# Side-chain choices for a minibinder against a DUF5675 domain

How can a helical binder satisfy a surface that mixes greasy and charged groups? This site on a DUF5675 domain-containing protein sets aromatic and aliphatic side chains among lysines, arginines and asparagines. A partner has to cover nonpolar surface without leaving polar groups stripped of water and unpaired.

The target sequence is: MKDLNILLHRKWCRPNYIIGNLYLNGVFFSNTLEDKDRGLKQSMPLDEIEQCKVYGQTAIPSGRYEVRITYSNRFKRLLPLLLNVPGFEGIRIHAGNTPEDTLGCILVGKNDRIGQVRHSRTIMAKLQQQIDSTILNGGKVFIDIKNNM

The starting minibinder, 65 residues long, is: MNLKELEQLAEEALEAYKNGDYERYTKLYERYDDEKDEIFDDGPADDDFNALMDRMSKKFDKAMQ

Computed backbone of the complex, before any changes:
Amino acid sequence: MKDLNILLHRKWCRPNYIIGNLYLNGVFFSNTLEDKDRGLKQSMPLDEIEQCKVYGQTAIPSGRYEVRITYSNRFKRLLPLLLNVPGFEGIRIHAGNTPEDTLGCILVGKNDRIGQVRHSRTIMAKLQQQIDSTILNGGKVFIDIKNNM
Amino acid sequence: MNLKELEQLAEEALEAYKNGDYERYTKLYERYDDEKDEIFDDGPADDDFNALMDRMSKKFDKAMQ
């Protein structure tokens, strides 16, 4: 069974948000939008992460996370969930357009306007279809989040 | 890069995708995004840029369905 390896390359860190590129097994898929980069890394001590984060306004630590589909009480639907994110709970990939929509999560879409991702619901549906297909075929899903260059 | 050249770059990426050349598609799309971001650095985009974005987004959506 072939796993799905998602790469999130955080390419444009602006004062209050990140625009990134999302790749599925090395093939460009979409842009992403996250909250402000504060330099968090998965390898950092938890207390350092807690000291640096600002609730609802901080991009999660860079690093590698397993992704599973679980039910979200907040969104009333099945969504991808990132497992074991240090210092953060309930981090999902979902549809949304602006930094105000994120609350630490990862939004997918097309960066067709400054500070936004558009076509987000369509792109999210296609992403979830590929994640669902991978899991149904016995594969695992991982996301590797890397800050630039 | 001007908008005509930017559209040609996006069209080339689209053609690579349609031909199954995903390595070339990915590289061209990365260049397209890089050039787009430089325009965003100059401030809010004008109507011609926004129309280009809308045209290409629809074409990629159709090709990728």

All structures and binding outcomes here are computed predictions, and none comes from an experiment. Every mutation is in the binder, and each variant is compared with the parent sequence, meaning the best design up to that point.

## Y25->L

Is Y25->L favourable or unfavourable for binding? It is predicted to be strongly unfavourable. Binder Y25, on helix 2, rests against target V27 and F28 and hydrogen-bonds to the F28 backbone. With leucine, no reliable bound arrangement emerges. Leucine has neither a ring nor a hydroxyl, which suggests that hydrophobicity alone is insufficient here.

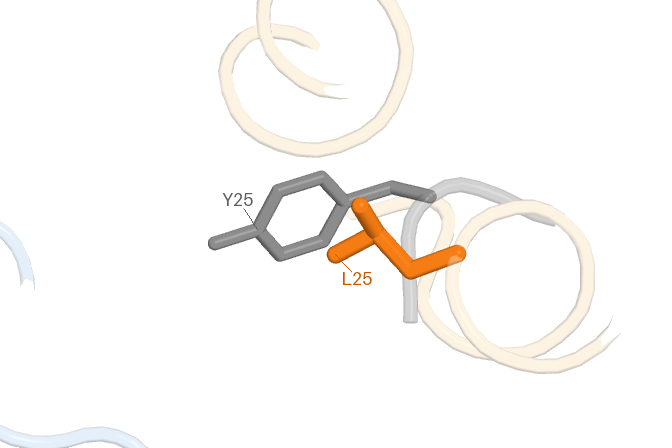
Y25->L is shown with the old binder laid onto the new pose, the old side chain gray and the new one orange; target residues, blue in close-ups, are not drawn here. The close-ups each come from a single predicted structure, whose polar contacts are dashed; some don't hold up in repeat predictions, and the text doesn't count them.

## D34->L

Does D34->L leave the target bound more firmly than the parent sequence does? No, far less firmly, by prediction. Binder D34, on helix 2, forms a salt bridge with target K11, whereas the variant cannot be placed with confidence. Leucine probably leaves that lysine without a compensating charge.

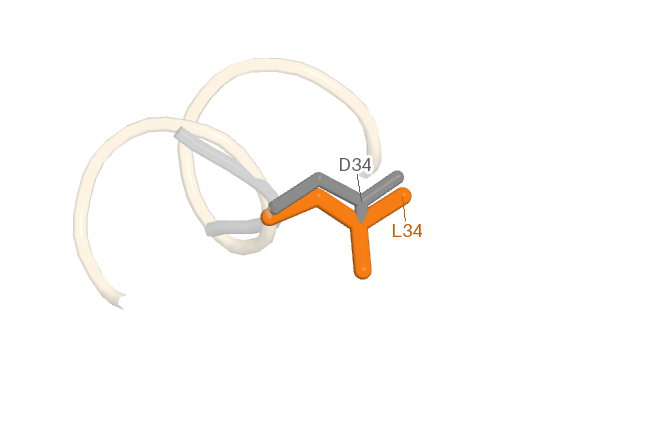
D34->L is shown with the old binder superimposed on the new pose.

## Y22->F and Y29->L

Should Y22->F with Y29->L be considered a gain-of-binding variant? No, it loses much of its predicted binding. On helix 2, binder Y22 leans on target V27, and binder Y29 on target F28. The variant's position on the target is uncertain. Phenylalanine removes only a hydroxyl while leucine gives up the aromatic ring, but their effects cannot be separated.

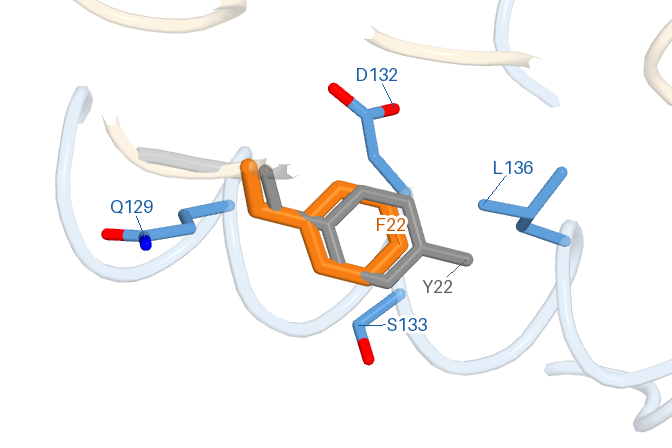
Y22->F is shown with target Q129, D132, S133 and L136, with the old binder laid onto the new pose.

## Y25->M and D54->W

Is binding lost, kept or gained with Y25->M and D54->W? Predicted binding declines steeply. Methionine cannot reproduce the hydroxyl bond from binder Y25 to the target F28 backbone. On helix 3, binder D54 sits near the like-charged target D112 but forms salt bridges with target R113 and R118, which tryptophan cannot do. No dependable complex results, and either mutation could be responsible.

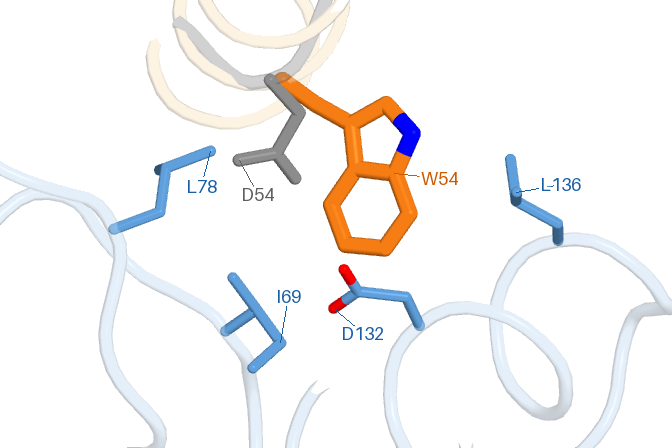
D54->W is shown with target I69, L78, D132 and L136, with the old binder overlaid on the new pose.

## T26->F

Is the effect of T26->F on affinity positive, negative or null? The computed effect is strongly negative. Binder T26, on helix 2, nestles against target Y23 and F28 and hydrogen-bonds to the F28 backbone. The variant has no trustworthy binding mode. Phenylalanine lacks the hydroxyl and may be too large for this space.

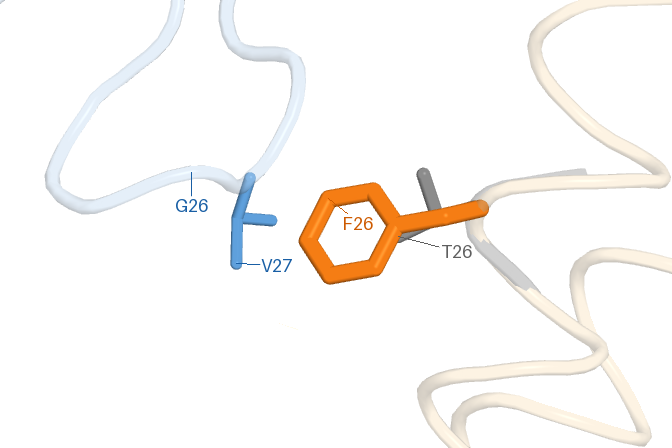
T26->F is shown with target G26 and V27, with the old binder laid onto the new pose.

## T26->S and D61->E

Are T26->S and D61->E together favourable or unfavourable? They are very unfavourable for predicted binding. Serine keeps the hydroxyl of binder T26 but drops its methyl group. Binder D61, on helix 3, pairs with the charge of target K110 and hydrogen-bonds to target H119, and glutamate extends that acid by a carbon. Precise fit may matter, but the variant's placement is too uncertain to show where.

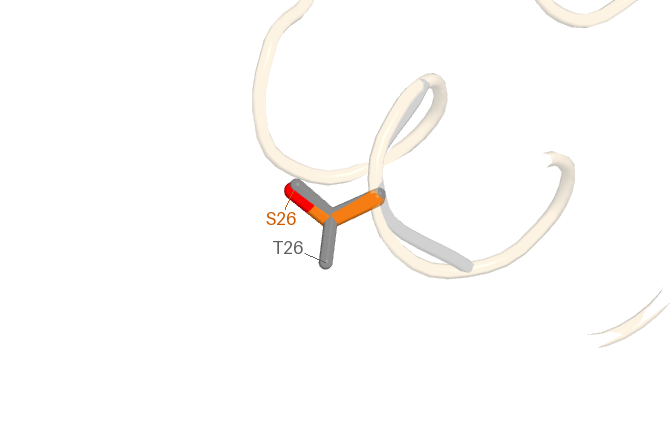
T26->S is shown with the old binder superimposed on the new pose.

## K36->M

Would K36->M hold the target more firmly than the parent sequence? No, the modelled hold is far weaker. Binder K36, on helix 2, donates a hydrogen bond to the backbone of target N111. Methionine cannot do so, but without a credible bound structure it is unclear whether that explains the drop.

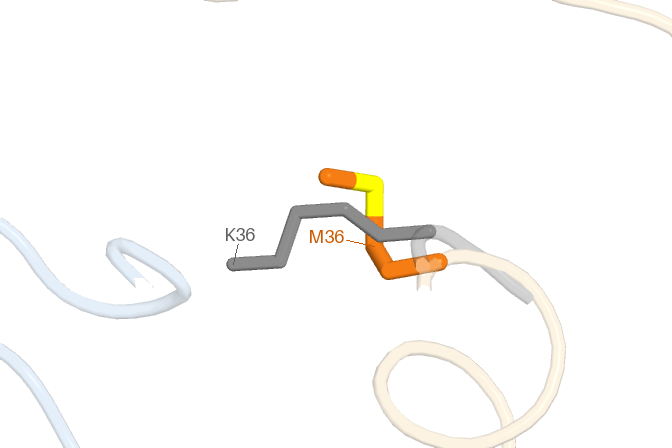
K36->M is shown with the old binder overlaid on the new pose.

## D37->Q

Does D37->Q count as a gain-of-binding variant? Yes, the predicted gain is large. Binder D37, on helix 2, touches and hydrogen-bonds to target W12 and forms a salt bridge with target R14. Glutamine stays against W12 and instead hydrogen-bonds to target R14 and N111. Elsewhere, the binder D61 backbone gains a hydrogen bond to target K126, and binder D33 loses contact with target W12.

The longer, neutral amide both donates and accepts hydrogen bonds, which plausibly lets it reach the target's loop while costing less to bury beside tryptophan. This variant becomes the parent sequence.

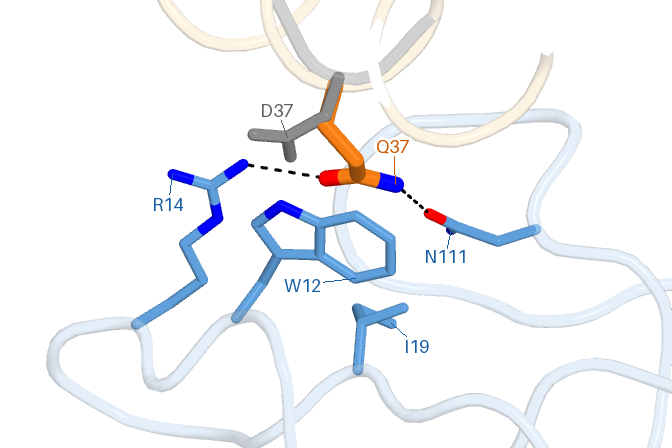
D37->Q is shown with target W12, R14, I19 and N111.

## T26->S and N50->A

Is binding lost, kept or gained with T26->S and N50->A? It declines sharply in the prediction. Binder S26 retains the hydrogen bond to the target F28 backbone but loses threonine's packing against target Y23 and F28. On helix 3, binder A50 only grazes target R113, where asparagine rests against it. Reduced packing at either position could account for the loss.

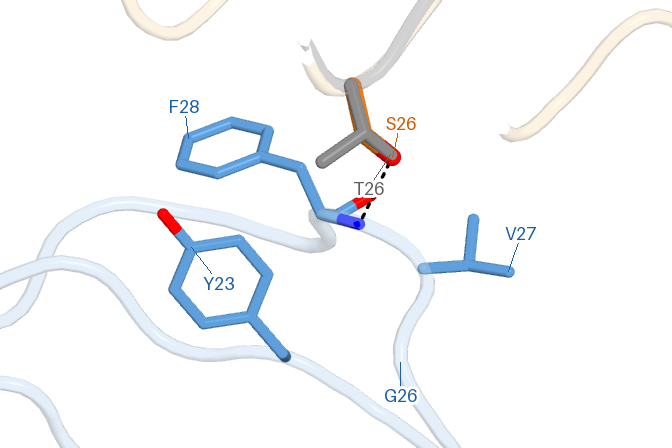
T26->S is shown with target Y23, G26, V27 and F28.

## D33->V and D54->W

Is the effect of D33->V with D54->W positive, negative or null? It is heavily negative for predicted affinity. Valine cannot supply the hydrogen bond from binder D33, on helix 2, to target N31, and tryptophan again removes the acid facing target R113 and R118. No convincing complex forms in the model. Both variants carrying D54->W fare poorly, although neither isolates it.

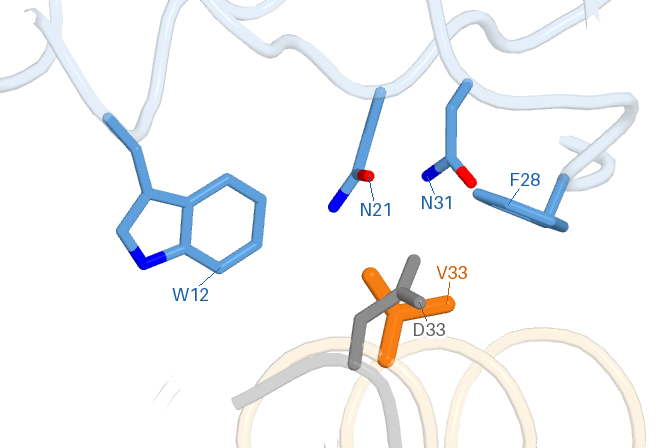
D33->V is shown with target W12, N21, F28 and N31.

## Y29->W and F40->R

Is Y29->W with F40->R favourable or unfavourable for binding? The pair is predicted to be unfavourable. Binder W29 keeps tyrosine's contact with target F28. Binder F40, on helix 2, lies against target R113 and I114, whereas arginine keeps I114, leaves R113 and hydrogen-bonds to target N111. The binder backbone gains a hydrogen bond from S57 to target K110 and loses that from D61 to target K126. A positive charge near target R113 may be costly, though tryptophan could also contribute.

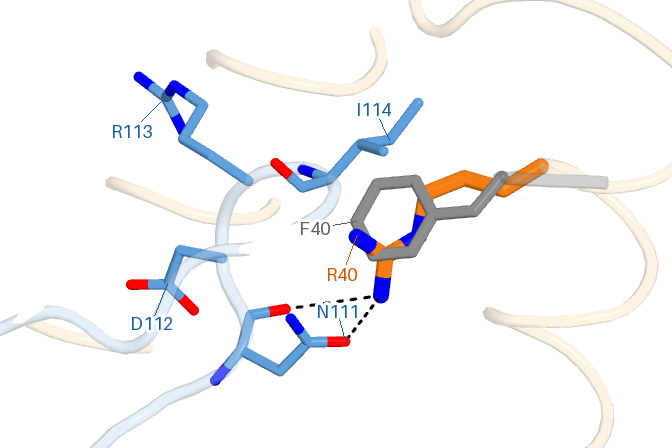
F40->R is shown with target N111, D112, R113 and I114.

## F40->M and N50->Q

Do F40->M and N50->Q leave the target bound more firmly? No, it is expected to be bound less firmly. Binder M40 contacts target N111, D112 and R113 but gives up I114. Binder Q50 exchanges packing on target R113 for hydrogen bonds to it and to the target D112 backbone. Meanwhile, binder D54 loses its salt bridge to target R113, and binder S57 trades contacts with target D112 and H119 for a hydrogen bond to target K110. The new interactions seem to displace more useful ones.

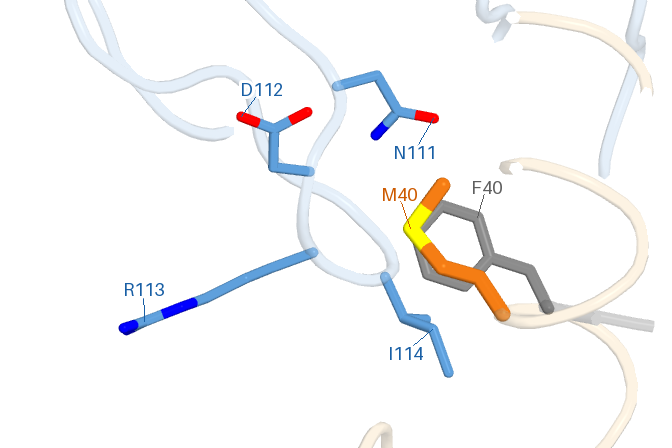
F40->M is shown with target N111, D112, R113 and I114.

## D54->P and S57->E

Should D54->P with S57->E be considered a gain-of-binding variant? No, the computed loss is large. In the parent sequence, binder D54 pairs with target R113 and R118, while binder S57 fits against target K110 and H119 and hydrogen-bonds to target D112. The variant has no well-defined placement. Proline may distort helix 3, and glutamate may repel target D112.

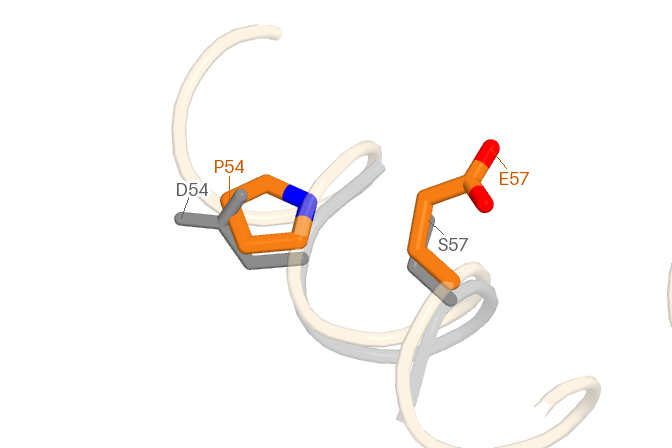
S57->E and D54->P are shown with the old binder laid onto the new pose.

## E30->L and Q37->V

Is binding lost, kept or gained with E30->L and Q37->V? Modelled binding falls a long way. On helix 2, binder L30 still touches target Y23 and binder V37 still touches target W12, but the hydrogen bonds to target Y23, R14 and N111 vanish. Binder D33 gains packing on target W12, and binder K36 a salt bridge to target D112. These apparently cannot make up for the missing polar groups.

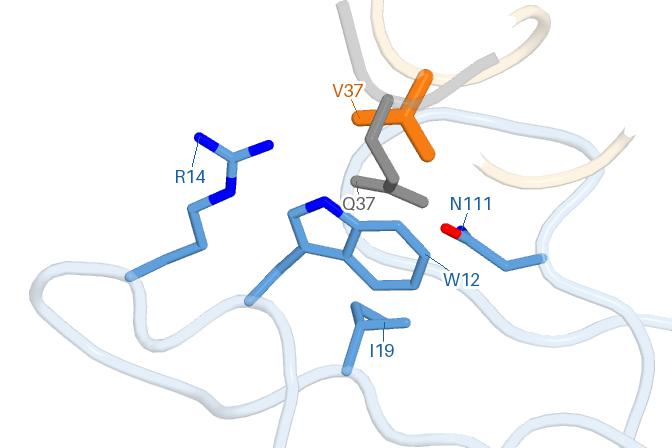
Q37->V is shown with target W12, R14, I19 and N111.

## K58->E and D61->L

Is the effect of K58->E with D61->L on affinity positive, negative or null? The predicted effect is positive. Binder position 61 gives up its polar links to target K110, H119 and K126, and leucine settles against target H119 and I123. Binder E58 just brushes target H119, where lysine has no steady contact. Binder M64 now reaches target F29 and K126, and binder Y29 hydrogen-bonds to target K110, although binder S57 leaves target H119.

The end of helix 3 appears to profit from covering a hydrophobic patch, but the charge reversal at binder position 58 may also help beside this basic surface. Both mutations enter the parent sequence.

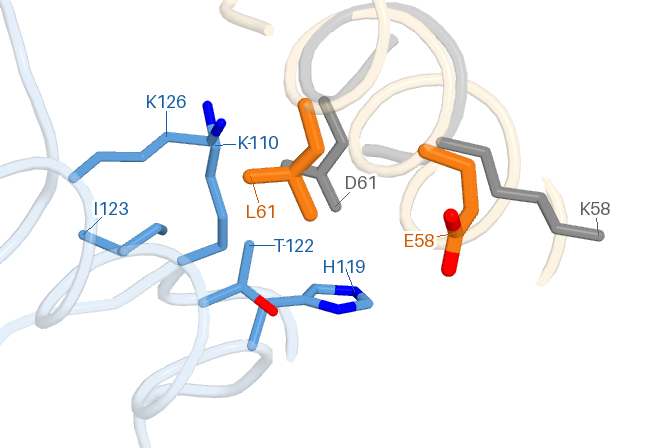
D61->L and K58->E are shown with target K110, H119, T122, I123 and K126.

## D33->N and P44->E

Are D33->N and P44->E together favourable or unfavourable? They are favourable for predicted binding. Binder N33 hydrogen-bonds to target N21 in place of N31 and lies against target W12. In a binder loop, P44 skims target I114, while E44 has no lasting contact. Binder L61 adds packing on target K110 and binder M64 on target I123, though binder Q37 loses its hydrogen bond to target R14.

A neutral amide may again suit target W12 better than an acid, but the loop mutation could share the credit. Both are carried forward.

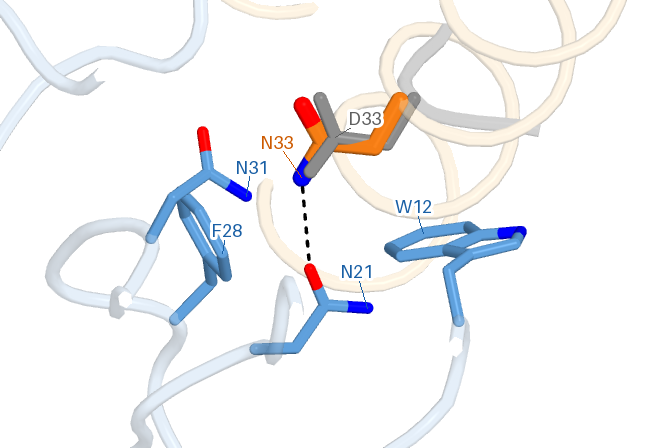
D33->N is shown with target W12, N21, F28 and N31.

## K36->S

Does K36->S leave the target bound more firmly than the parent sequence does? No, about as firmly, by prediction. Serine gives up lysine's hydrogen bond to the target N111 backbone and its salt bridge with target D112. Binder Q37 regains its bond to target R14, and binder M64 leaves target I123. The lysine's contacts therefore look dispensable in this background, and the earlier methionine result remains unexplained. The parent sequence keeps K36.

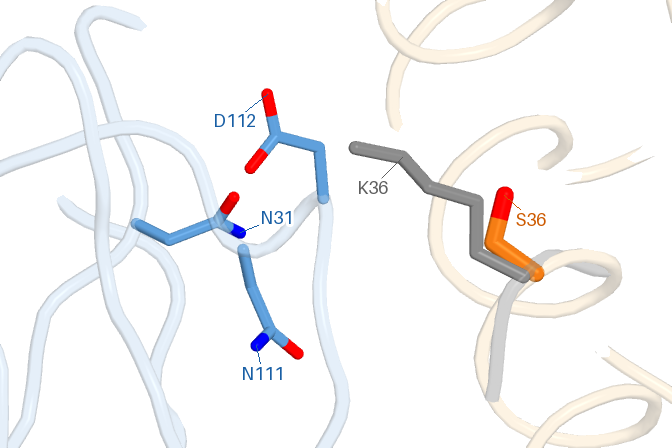
K36->S is shown with target N31, N111 and D112.

## E30->Y and D41->Q

Is E30->Y with D41->Q a gain-of-binding variant? No, it loses predicted binding. Binder Y30 packs and hydrogen-bonds with target K11, abandoning glutamate's partner, target Y23. Further along helix 2, binder Q41 replaces a salt bridge to target R14 with a hydrogen bond. Binder Q37 also bonds to that arginine, while binder L61 leaves target K110. Losing either the Y23 contact or the charge pairing could explain the decline.

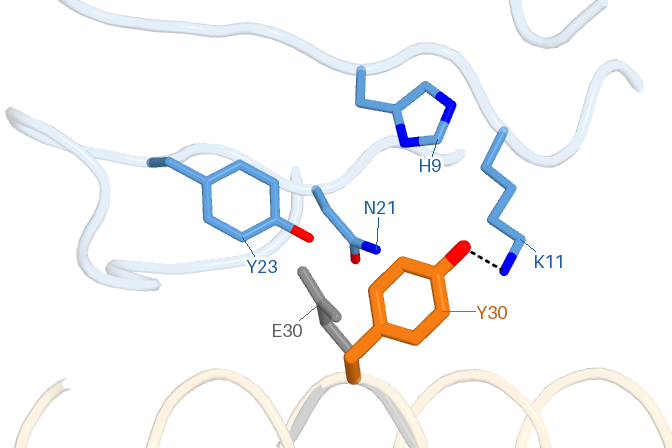
E30->Y is shown with target H9, K11, N21 and Y23.

## What this target wants from a binder

The best design overall carries D33->N, D37->Q, P44->E, K58->E and D61->L, and is predicted to bind far better than the start, with a confidently modelled interface.

Its sequence is: MNLKELEQLAEEALEAYKNGDYERYTKLYERYNDEKQEIFDDGEADDDFNALMDRMSEKFLKAMQ

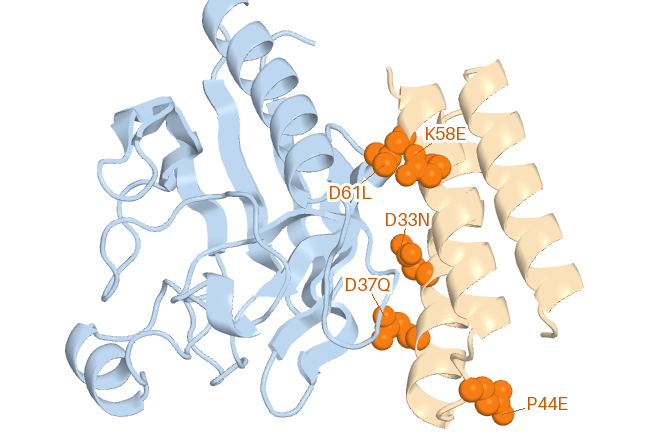
The whole final complex shows the target in pale blue and the binder in pale orange, with side chains that differ from the start as orange spheres.

On binder helix 2, the predictions favour aromatic Y22, Y25 and Y29 over target V27 and F28, with compact T26 supplying both packing and a hydroxyl. They favour neutral amides at binder positions 33 and 37 beside target W12, although only the benefit of Q37 is isolated. Binder acids E30, D34, D41 and D54 are best kept opposite target Y23, K11, R14 and the R113/R118 pair, respectively. Binder F40 covers target R113 and I114, small polar S57 meets target D112, and hydrophobic L61 and M64 cover the patch around target I123.

The predictions argue against replacing binder Y25 with an aliphatic residue, resizing T26, putting methionine at position 36, or making the polar middle of helix 2 greasy. On the weaker evidence of paired mutations, they also discourage arginine or methionine at binder position 40 and tryptophan or proline at position 54.